# Binding a strand edge on a Chromatiaceae electron transfer protein

The binder covers an exposed strand edge and its neighbouring loops on the CDP-4-dehydro-6-deoxyglucose reductase/toluene monooxygenase electron transfer component from Chromatiaceae. It is a 92-residue minibinder whose first strand pairs with that edge, with its second helix alongside.

The target sequence, possibly one domain of the protein: MNFKIEILPDGPTFTAESGETVLRAALRQAVELPNGCRSGHCGACAVTLKGGMIHYPSGMIEALHGQPAGTCLTCQAVAHSDLAIEIGPPPTLTL

The starting binder: GSKSKAIEIAVFDPENGVYVDLRAILDENGILTIILQIIDENGRPRRRMQVVLPIRELERWARERRRLLREYLGDRADDFLRVFLEEVRELQ

Co-folded model of the target and the binder:
């Protein structure tokens, strides 16, 4: 089963296979996403989840804690629905 | 024990403007800790709750929690709970 992932506002769309991390799907399809260690330790892959459901198969990810609500660590997150994401971590406060 | 297994799932529902996070930690004795957090789109917490229960009570917990989750996620609550139950059962 494949899920469609849209990068907002006007970014490309790509697809993730069942069990495939969001980052791996993007890289396989030559879609650029921020990344670094790709292991969930550094947080460089953080983007903002704007819609849909994700799962972290490796359990609770240390780099996710301390990030704002809505953070999606694409190097570890697996889609469980079509997703909408936005590059950059979520803001903690908006004026 | 010293060994436990965990999962975390999350959903953002743009129609209701909420982020919902569910964490589950299963210890070696079959005791499940469930942490539910509901946060609005501005990062303000709306609900936080934690429960500890034997894993055999998981489906009872889900039936009881369904009403709360429907309040925030509407029709998406059932799919969210279904995925959570599947992932927790795979920890066994």
């Amino acid at each position: 089963m494949n899920f469609k992932i849209e990068i907002l506002p006007d970014g490309p769309t790509f697809t993730a296979e069942s069990g495939e991390t969001v980052l791996r799907a993007a890289l396989r399809q030559a879609v650029e996403l921020p990344n670094g260690c790709r292991s969930g330790h550094c947080g460089a892959c953080a983007v903002t989840l704007k819609g849909g459901m994700i799962h972290y198969p490796s359990g609770m990810i240390e780099a996710l804690h301390g990030q704002p609500a809505g953070t999606c660590l694409t190097c570890q997150a697996v889609a469980h629905s079509d997703l909408a994401i936005e590059i950059g971590p979520p803001p903690t406060l908006t004026l | 024990g010293s060994k436990s297994k965990a999962i975390e799932i999350a959903v953002f529902d743009p129609e209701n403007g909420v982020y919902v996070d569910l964490r589950a930690i299963l210890d070696e004795n079959g005791i499940l800790t469930i942490i539910l957090q509901i946060i609005d789109e501005n990062g303000r917490p709306r609900r936080r709750m934690q429960v500890v229960l034997p894993i055999r009570e998981l489906e009872r917990w889900a039936r009881e929690r369904r009403r709360l989750l429907r309040e925030y996620l509407g029709d998406r609550a059932d799919d969210f709970l279904r995925v959570f139950l599947e992932e927790v059962r795979e920890l066994q």

All structures and outcomes here come from computed predictions of the interface, not from measurements. Each variant is made from the incumbent, the best design so far. Residues belong to the binder unless marked as the target's.

## The first strand

E8 lies against target Y56 and shares a backbone hydrogen bond with it. Suppose it changes, E8->M: would that be an upgrade? Yes, a large predicted upgrade, and this variant becomes the incumbent. M8 keeps both contacts and reaches target L64, while A6 gains a backbone bond to target G59 and I7 meets target P57. A flexible nonpolar side chain probably suits the tyrosine and leucine better than a charged one.

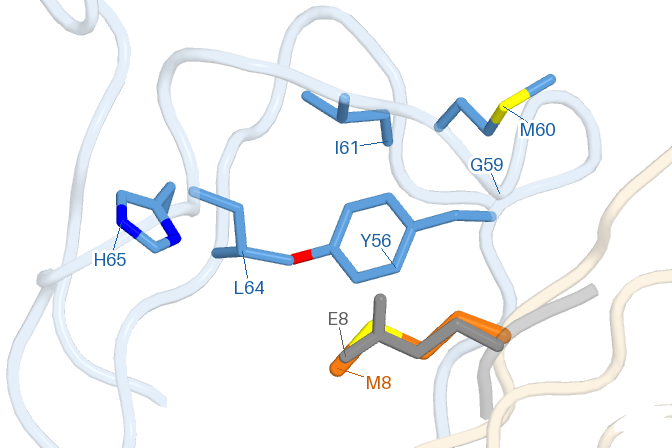
E8->M, with the old side chain in gray, the new in orange, and target residues including Y56, M60 and L64 in blue. Here and below, any dashes link polar atoms that lie close in one sampled model; the description keeps to bonds found in a majority of the models.

I9 rests on target M53 and H55. Is I9->M a good idea or a bad one? A bad one, as predicted binding drops steeply. M9 touches the same pair, but A6 loses its bond to target G59 and I7 leaves target P57. Branched isoleucine may hold the strand in shape better.

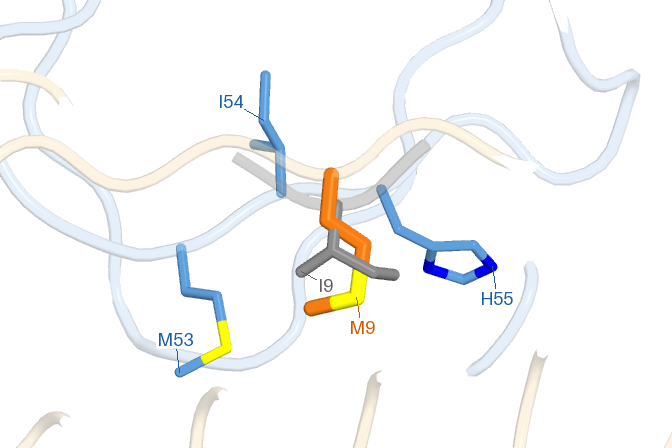
I9->M beside target M53, I54 and H55.

A6 and A10 touch target G59 and I54 respectively, each with a backbone bond. Do A6->S and A10->S together favour binding or disfavour it? They strongly disfavour it in the prediction. S10 keeps its contacts and S6 bonds to the backbone of target M60 instead, while I7 and P14 lose packing. A hydroxyl may be unwelcome beside nonpolar target I54, though neither change is tested alone.

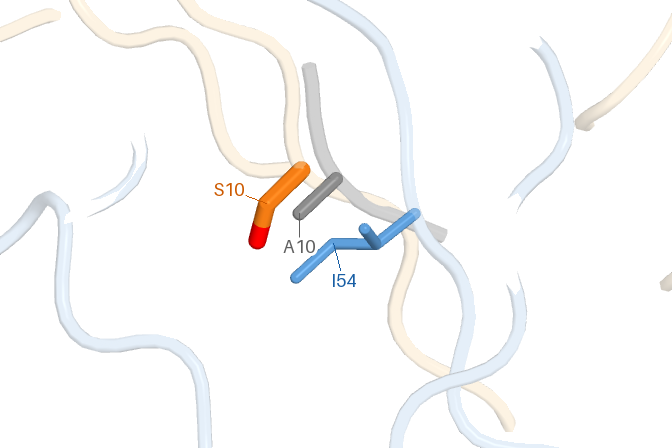
A10->S beside target I54.

M8 sits against target Y56 and L64. Is it true that M8->Q would leave binding unaffected? No, modelled binding falls sharply. Q8 holds target Y56 but misses L64, and the A6 and I7 contacts that arrived with methionine disappear. Glutamine is similar in length, so nonpolar character seems to be what counts.

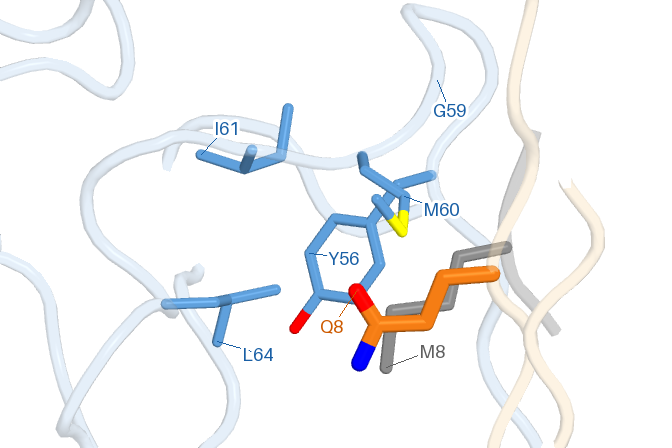
M8->Q among target Y56, M60, I61 and L64.

## The flanking loops and sheet, and the second helix

P14, in the loop after the first strand, leans on target G51. Would swapping in P14->N be an upgrade? No, it is a predicted downgrade. N14 bonds to the backbone of target K50, but packing on target G51, G59 and P57 is lost. The new bond may not repay the loss of proline's rigidity.

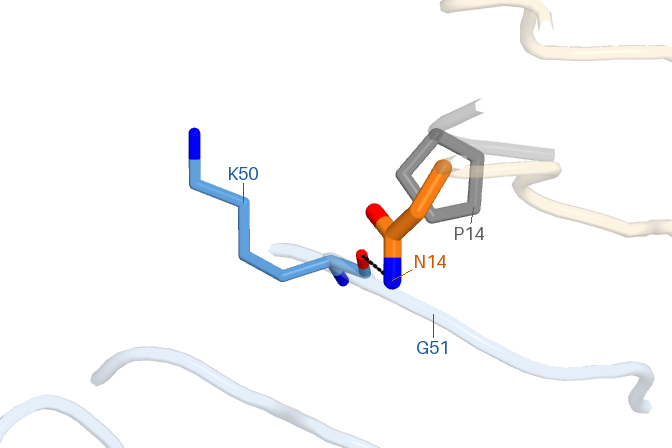
P14->N near target K50 and G51.

F80, on the second helix, presses against target M53. What about F80->Q, good idea or bad? Bad, with far weaker predicted binding. The binder can no longer be placed reliably on the target. Aromatic rings pack well against methionine, and a polar amide is probably a poor substitute.

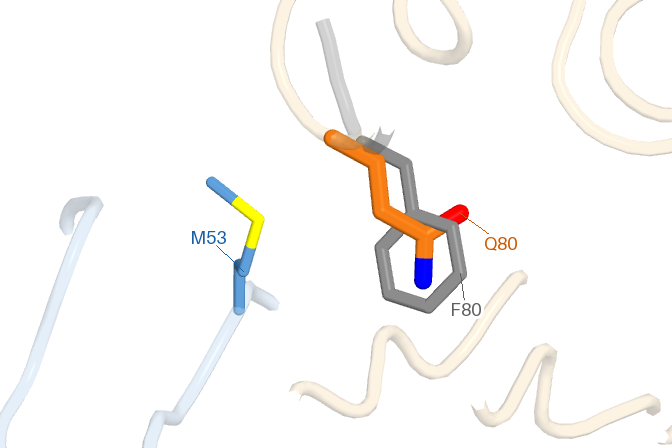
F80->Q beside target M53.

F12 covers target L49, K50 and G51 and makes a backbone bond with target G52, while loop residue N42 grazes target L93. Do F12->P and N42->Y favour binding or disfavour it? They are computed to disfavour it. The binder shifts, P12 retains only target G51, and Y42 stays marginal. Proline lacks both an aromatic ring and a backbone NH for strand pairing, a plausible cause that this pair of changes cannot isolate.

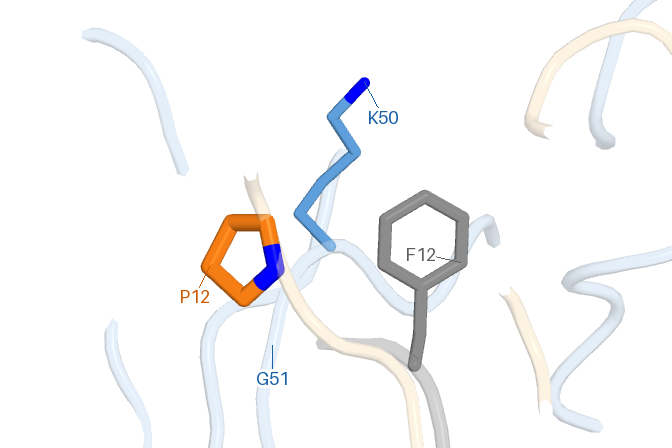
F12->P near target K50 and G51, with the old binder laid onto the new pose.

R44, in a loop, only brushes target L93. Would R44->Y leave binding unaffected? Yes, predicted binding is essentially unchanged, and the incumbent stays. Y44 finds no lasting partner, and there is probably little here to lose.

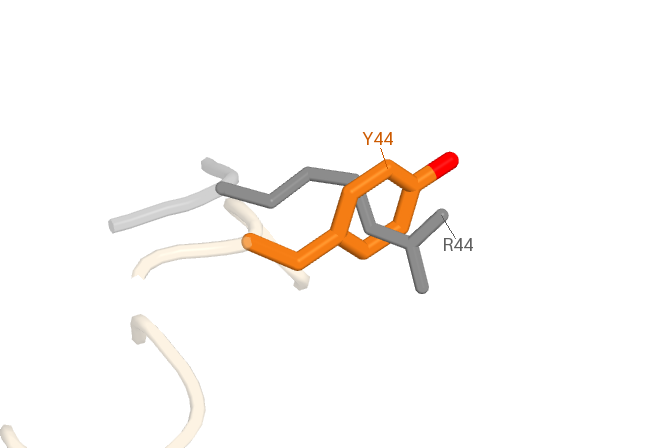
R44->Y, with no target residue near enough to draw.

S4, near the chain's start, skims target M60, and F80 rests on target M53. Suppose S4->L and F80->Y go in together: an upgrade? No, a large predicted downgrade, with no dependable bound arrangement. Tyrosine's hydroxyl may be unwelcome at position 80, echoing glutamine there, but L4 could share the blame.

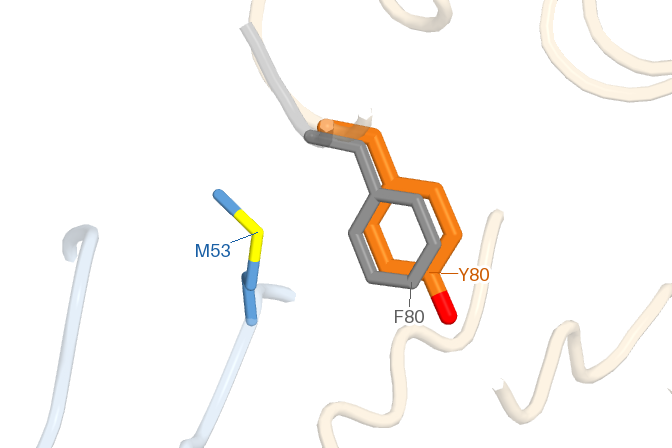
F80->Y beside target M53.

P14 touches target G51, and Y19, on the second strand, lies over target A69 and G70. Are P14->T and Y19->N a good idea? No, expected binding drops a long way, and the binder's placement becomes uncertain. Losing proline's stiffness, tyrosine's broad face or both could be responsible.

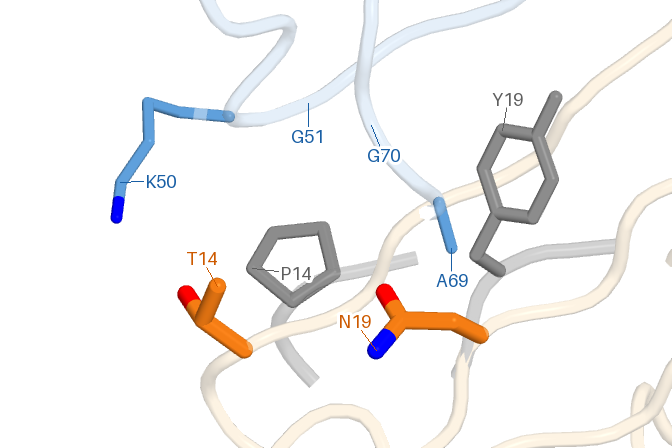
P14->T and Y19->N with target K50, G51, A69 and G70.

I9 contacts target M53 and H55, and helix residue E87 meets the same histidine. Do I9->F and E87->N favour binding or disfavour it? The prediction goes heavily against them. F9 keeps target H55 but loses M53, N87 scarcely reaches the target, and A6, I7 and P14 shed contacts. A bulkier strand residue and a shorter helix residue may together spoil the fit.

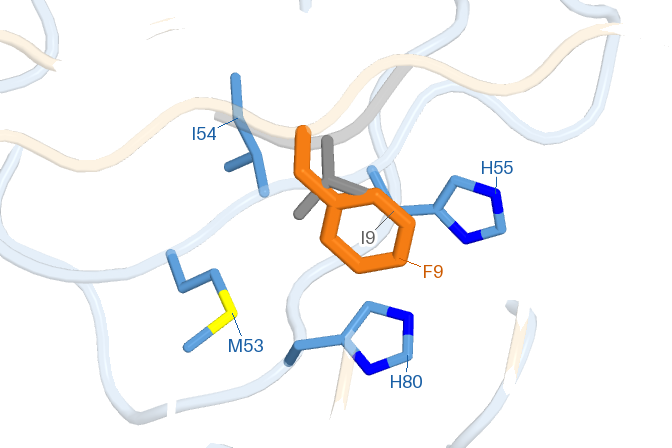
I9->F among target M53, I54, H55 and H80.

Y19 covers the target loop at A69 and G70. Is it true that Y19->R would make no difference? No, predicted binding falls greatly, and no trustworthy pose emerges. These small residues probably offer a flat surface that suits a ring better than a flexible, charged chain.

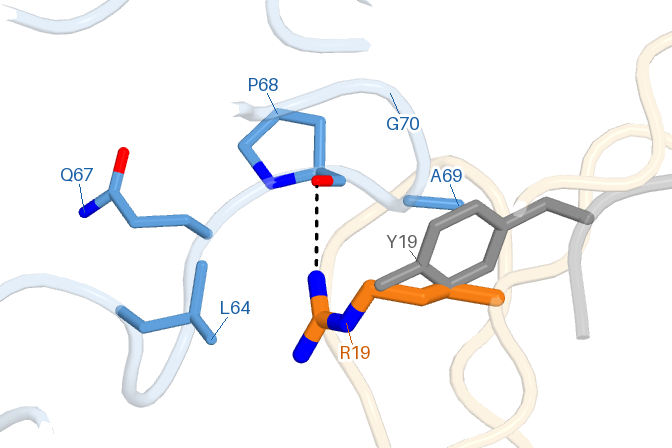
Y19->R near target L64, P68, A69 and G70.

E87 lies against target H55. Would E87->L be an upgrade? Yes, a predicted upgrade, and the variant becomes the incumbent. L87 keeps that contact, although A6 loses its bond to target G59 and I7 leaves target P57. The contacts alone do not explain the gain, but leucine may be easier to bury against the histidine ring than a carboxylate.

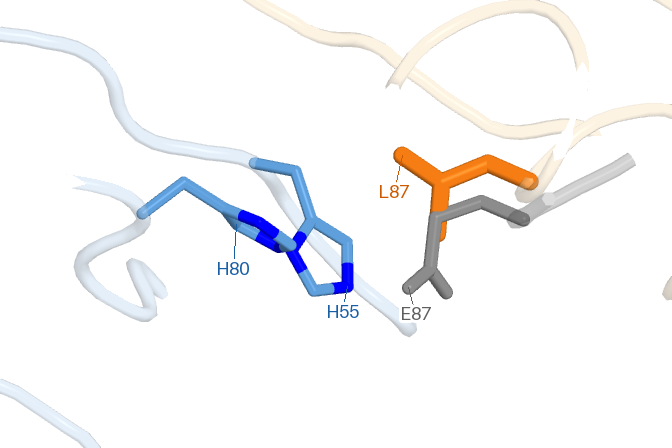
E87->L beside target H55 and H80.

## The chain's start and the paired strand

S2 has no stable contact with the target. Is S2->N a good idea or a bad one? Neither, really: modelled binding holds steady, and the incumbent remains. N2 is just as detached, which probably explains why. Elsewhere, A6 regains its bond to target G59 and A10 loses packing on target I54.

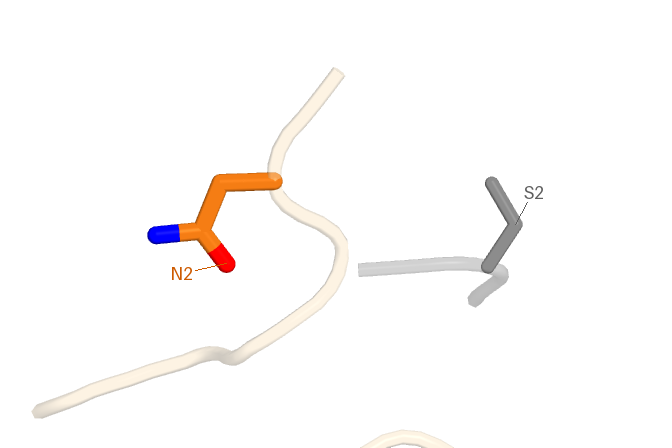
S2->N, with the old binder laid onto the new pose and no target residue near enough to draw.

F12 spans target L49 to G52, and L87 touches target H55. Do F12->L and L87->E favour binding or disfavour it? They are predicted to disfavour it. L12 keeps phenylalanine's partners, and E87 even forms a hydrogen bond to target H55. Undoing the earlier gain at position 87 could be enough to explain the decline, so the effect of L12 is unclear.

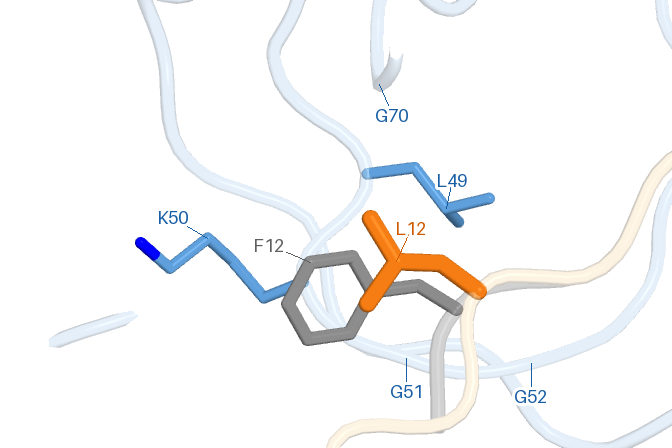
F12->L among target L49, K50, G51 and G52.

F12 covers that same stretch, while loop residue G43 just reaches target L93. Would F12->D and G43->K leave binding unaffected? No, computed binding drops severely, and the complex cannot be modelled with confidence. Charge beside target L49 is a likely cost, though losing glycine's flexibility may matter too.

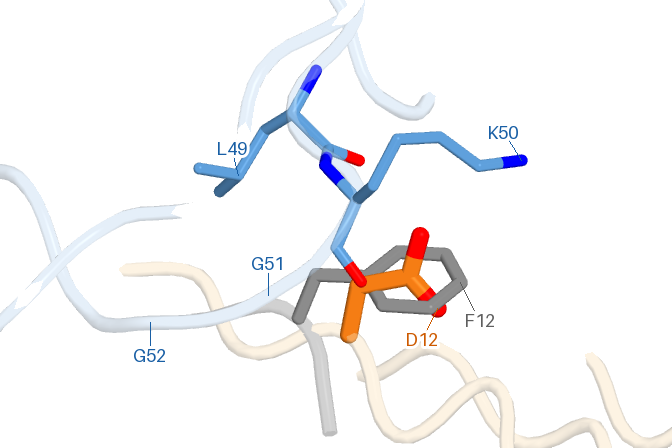
F12->D beside target L49, K50, G51 and G52.

I7 lightly touches target Y56 and G59, and I39, on the third strand, rests on target A69. Suppose I7->M and I39->S are swapped in: an upgrade? Yes, by prediction, and both pass into the incumbent. M7 settles on target H55 and L87 reaches target H80, while S39 hardly meets target A69 and A6 loses packing on target G59. Better coverage of the histidines may help, but the credit cannot be divided.

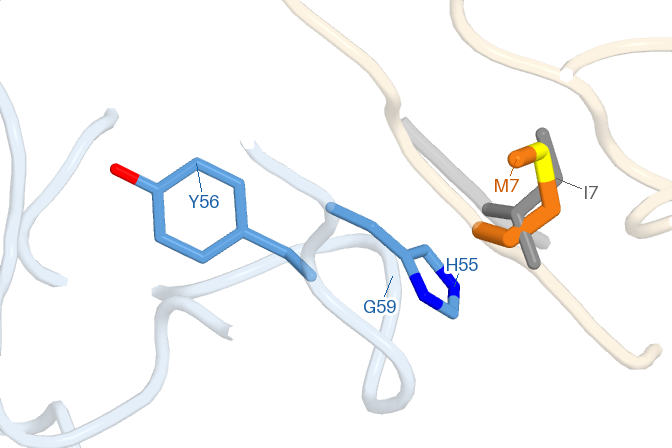
I7->M near target H55, Y56 and G59.

A6 now only skims target P57 to M60, while A10 touches target I54 and pairs with its backbone. Are A6->S and A10->L a good idea or a bad one? A good one: predicted affinity rises, and both are kept. S6 forms hydrogen bonds with the backbone of target G59, and L10 adds target L49 to its contacts. Y19 also engages target L49 and G43 bonds to target A69, though M7 leaves target H55 and M8 leaves target L64. Leucine plausibly fills a nonpolar gap. The earlier poor result for S6 with S10 fits that reading, but the incumbents differ and neither change is isolated.

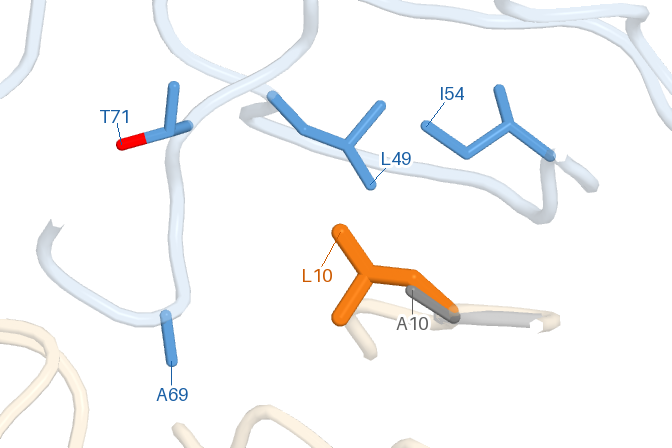
A10->L among target L49, I54, A69 and T71.

## The whole interface

The best design overall: GSKSKSMMILVFDPENGVYVDLRAILDENGILTIILQISDENGRPRRRMQVVLPIRELERWARERRRLLREYLGDRADDFLRVFLELVRELQ

It carries A6->S, I7->M, E8->M, A10->L, I39->S and E87->L. It is predicted to bind far better than the start, with a confidently modelled interface.

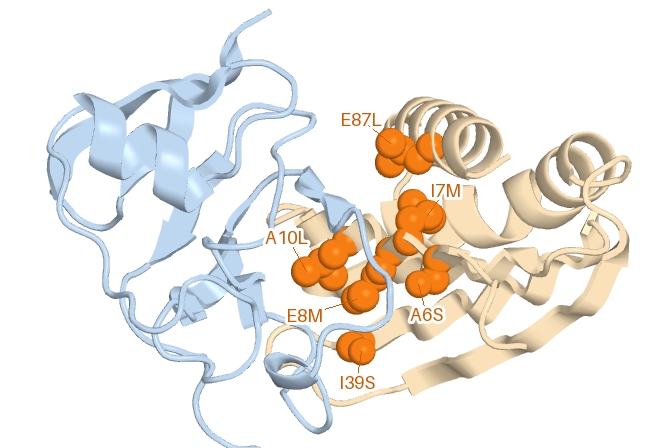
The final complex, with the target in pale blue, the binder in pale orange and side chains that differ from the start as orange spheres.

The predictions favour a first strand whose positions 6, 8, 10 and 12 pair with the backbone of target G59, Y56, I54 and G52, surrounded by mostly nonpolar side chains. Single changes support methionine at 8, isoleucine at 9, proline at 14, tyrosine at 19 over target A69 and G70, phenylalanine at 80 against target M53, and leucine at 87 against target H55. Leucine at 10 and phenylalanine at 12, both on target L49, have support only from paired changes, as do S6, M7 and S39.

The predictions go against polar replacements at 8 and 80, arginine at 19, and variants with proline or aspartate at 12, while the changes tried at peripheral positions 2 and 44 make little difference. On this surface, they generally favour keeping nonpolar packing over trading it for an extra hydrogen bond.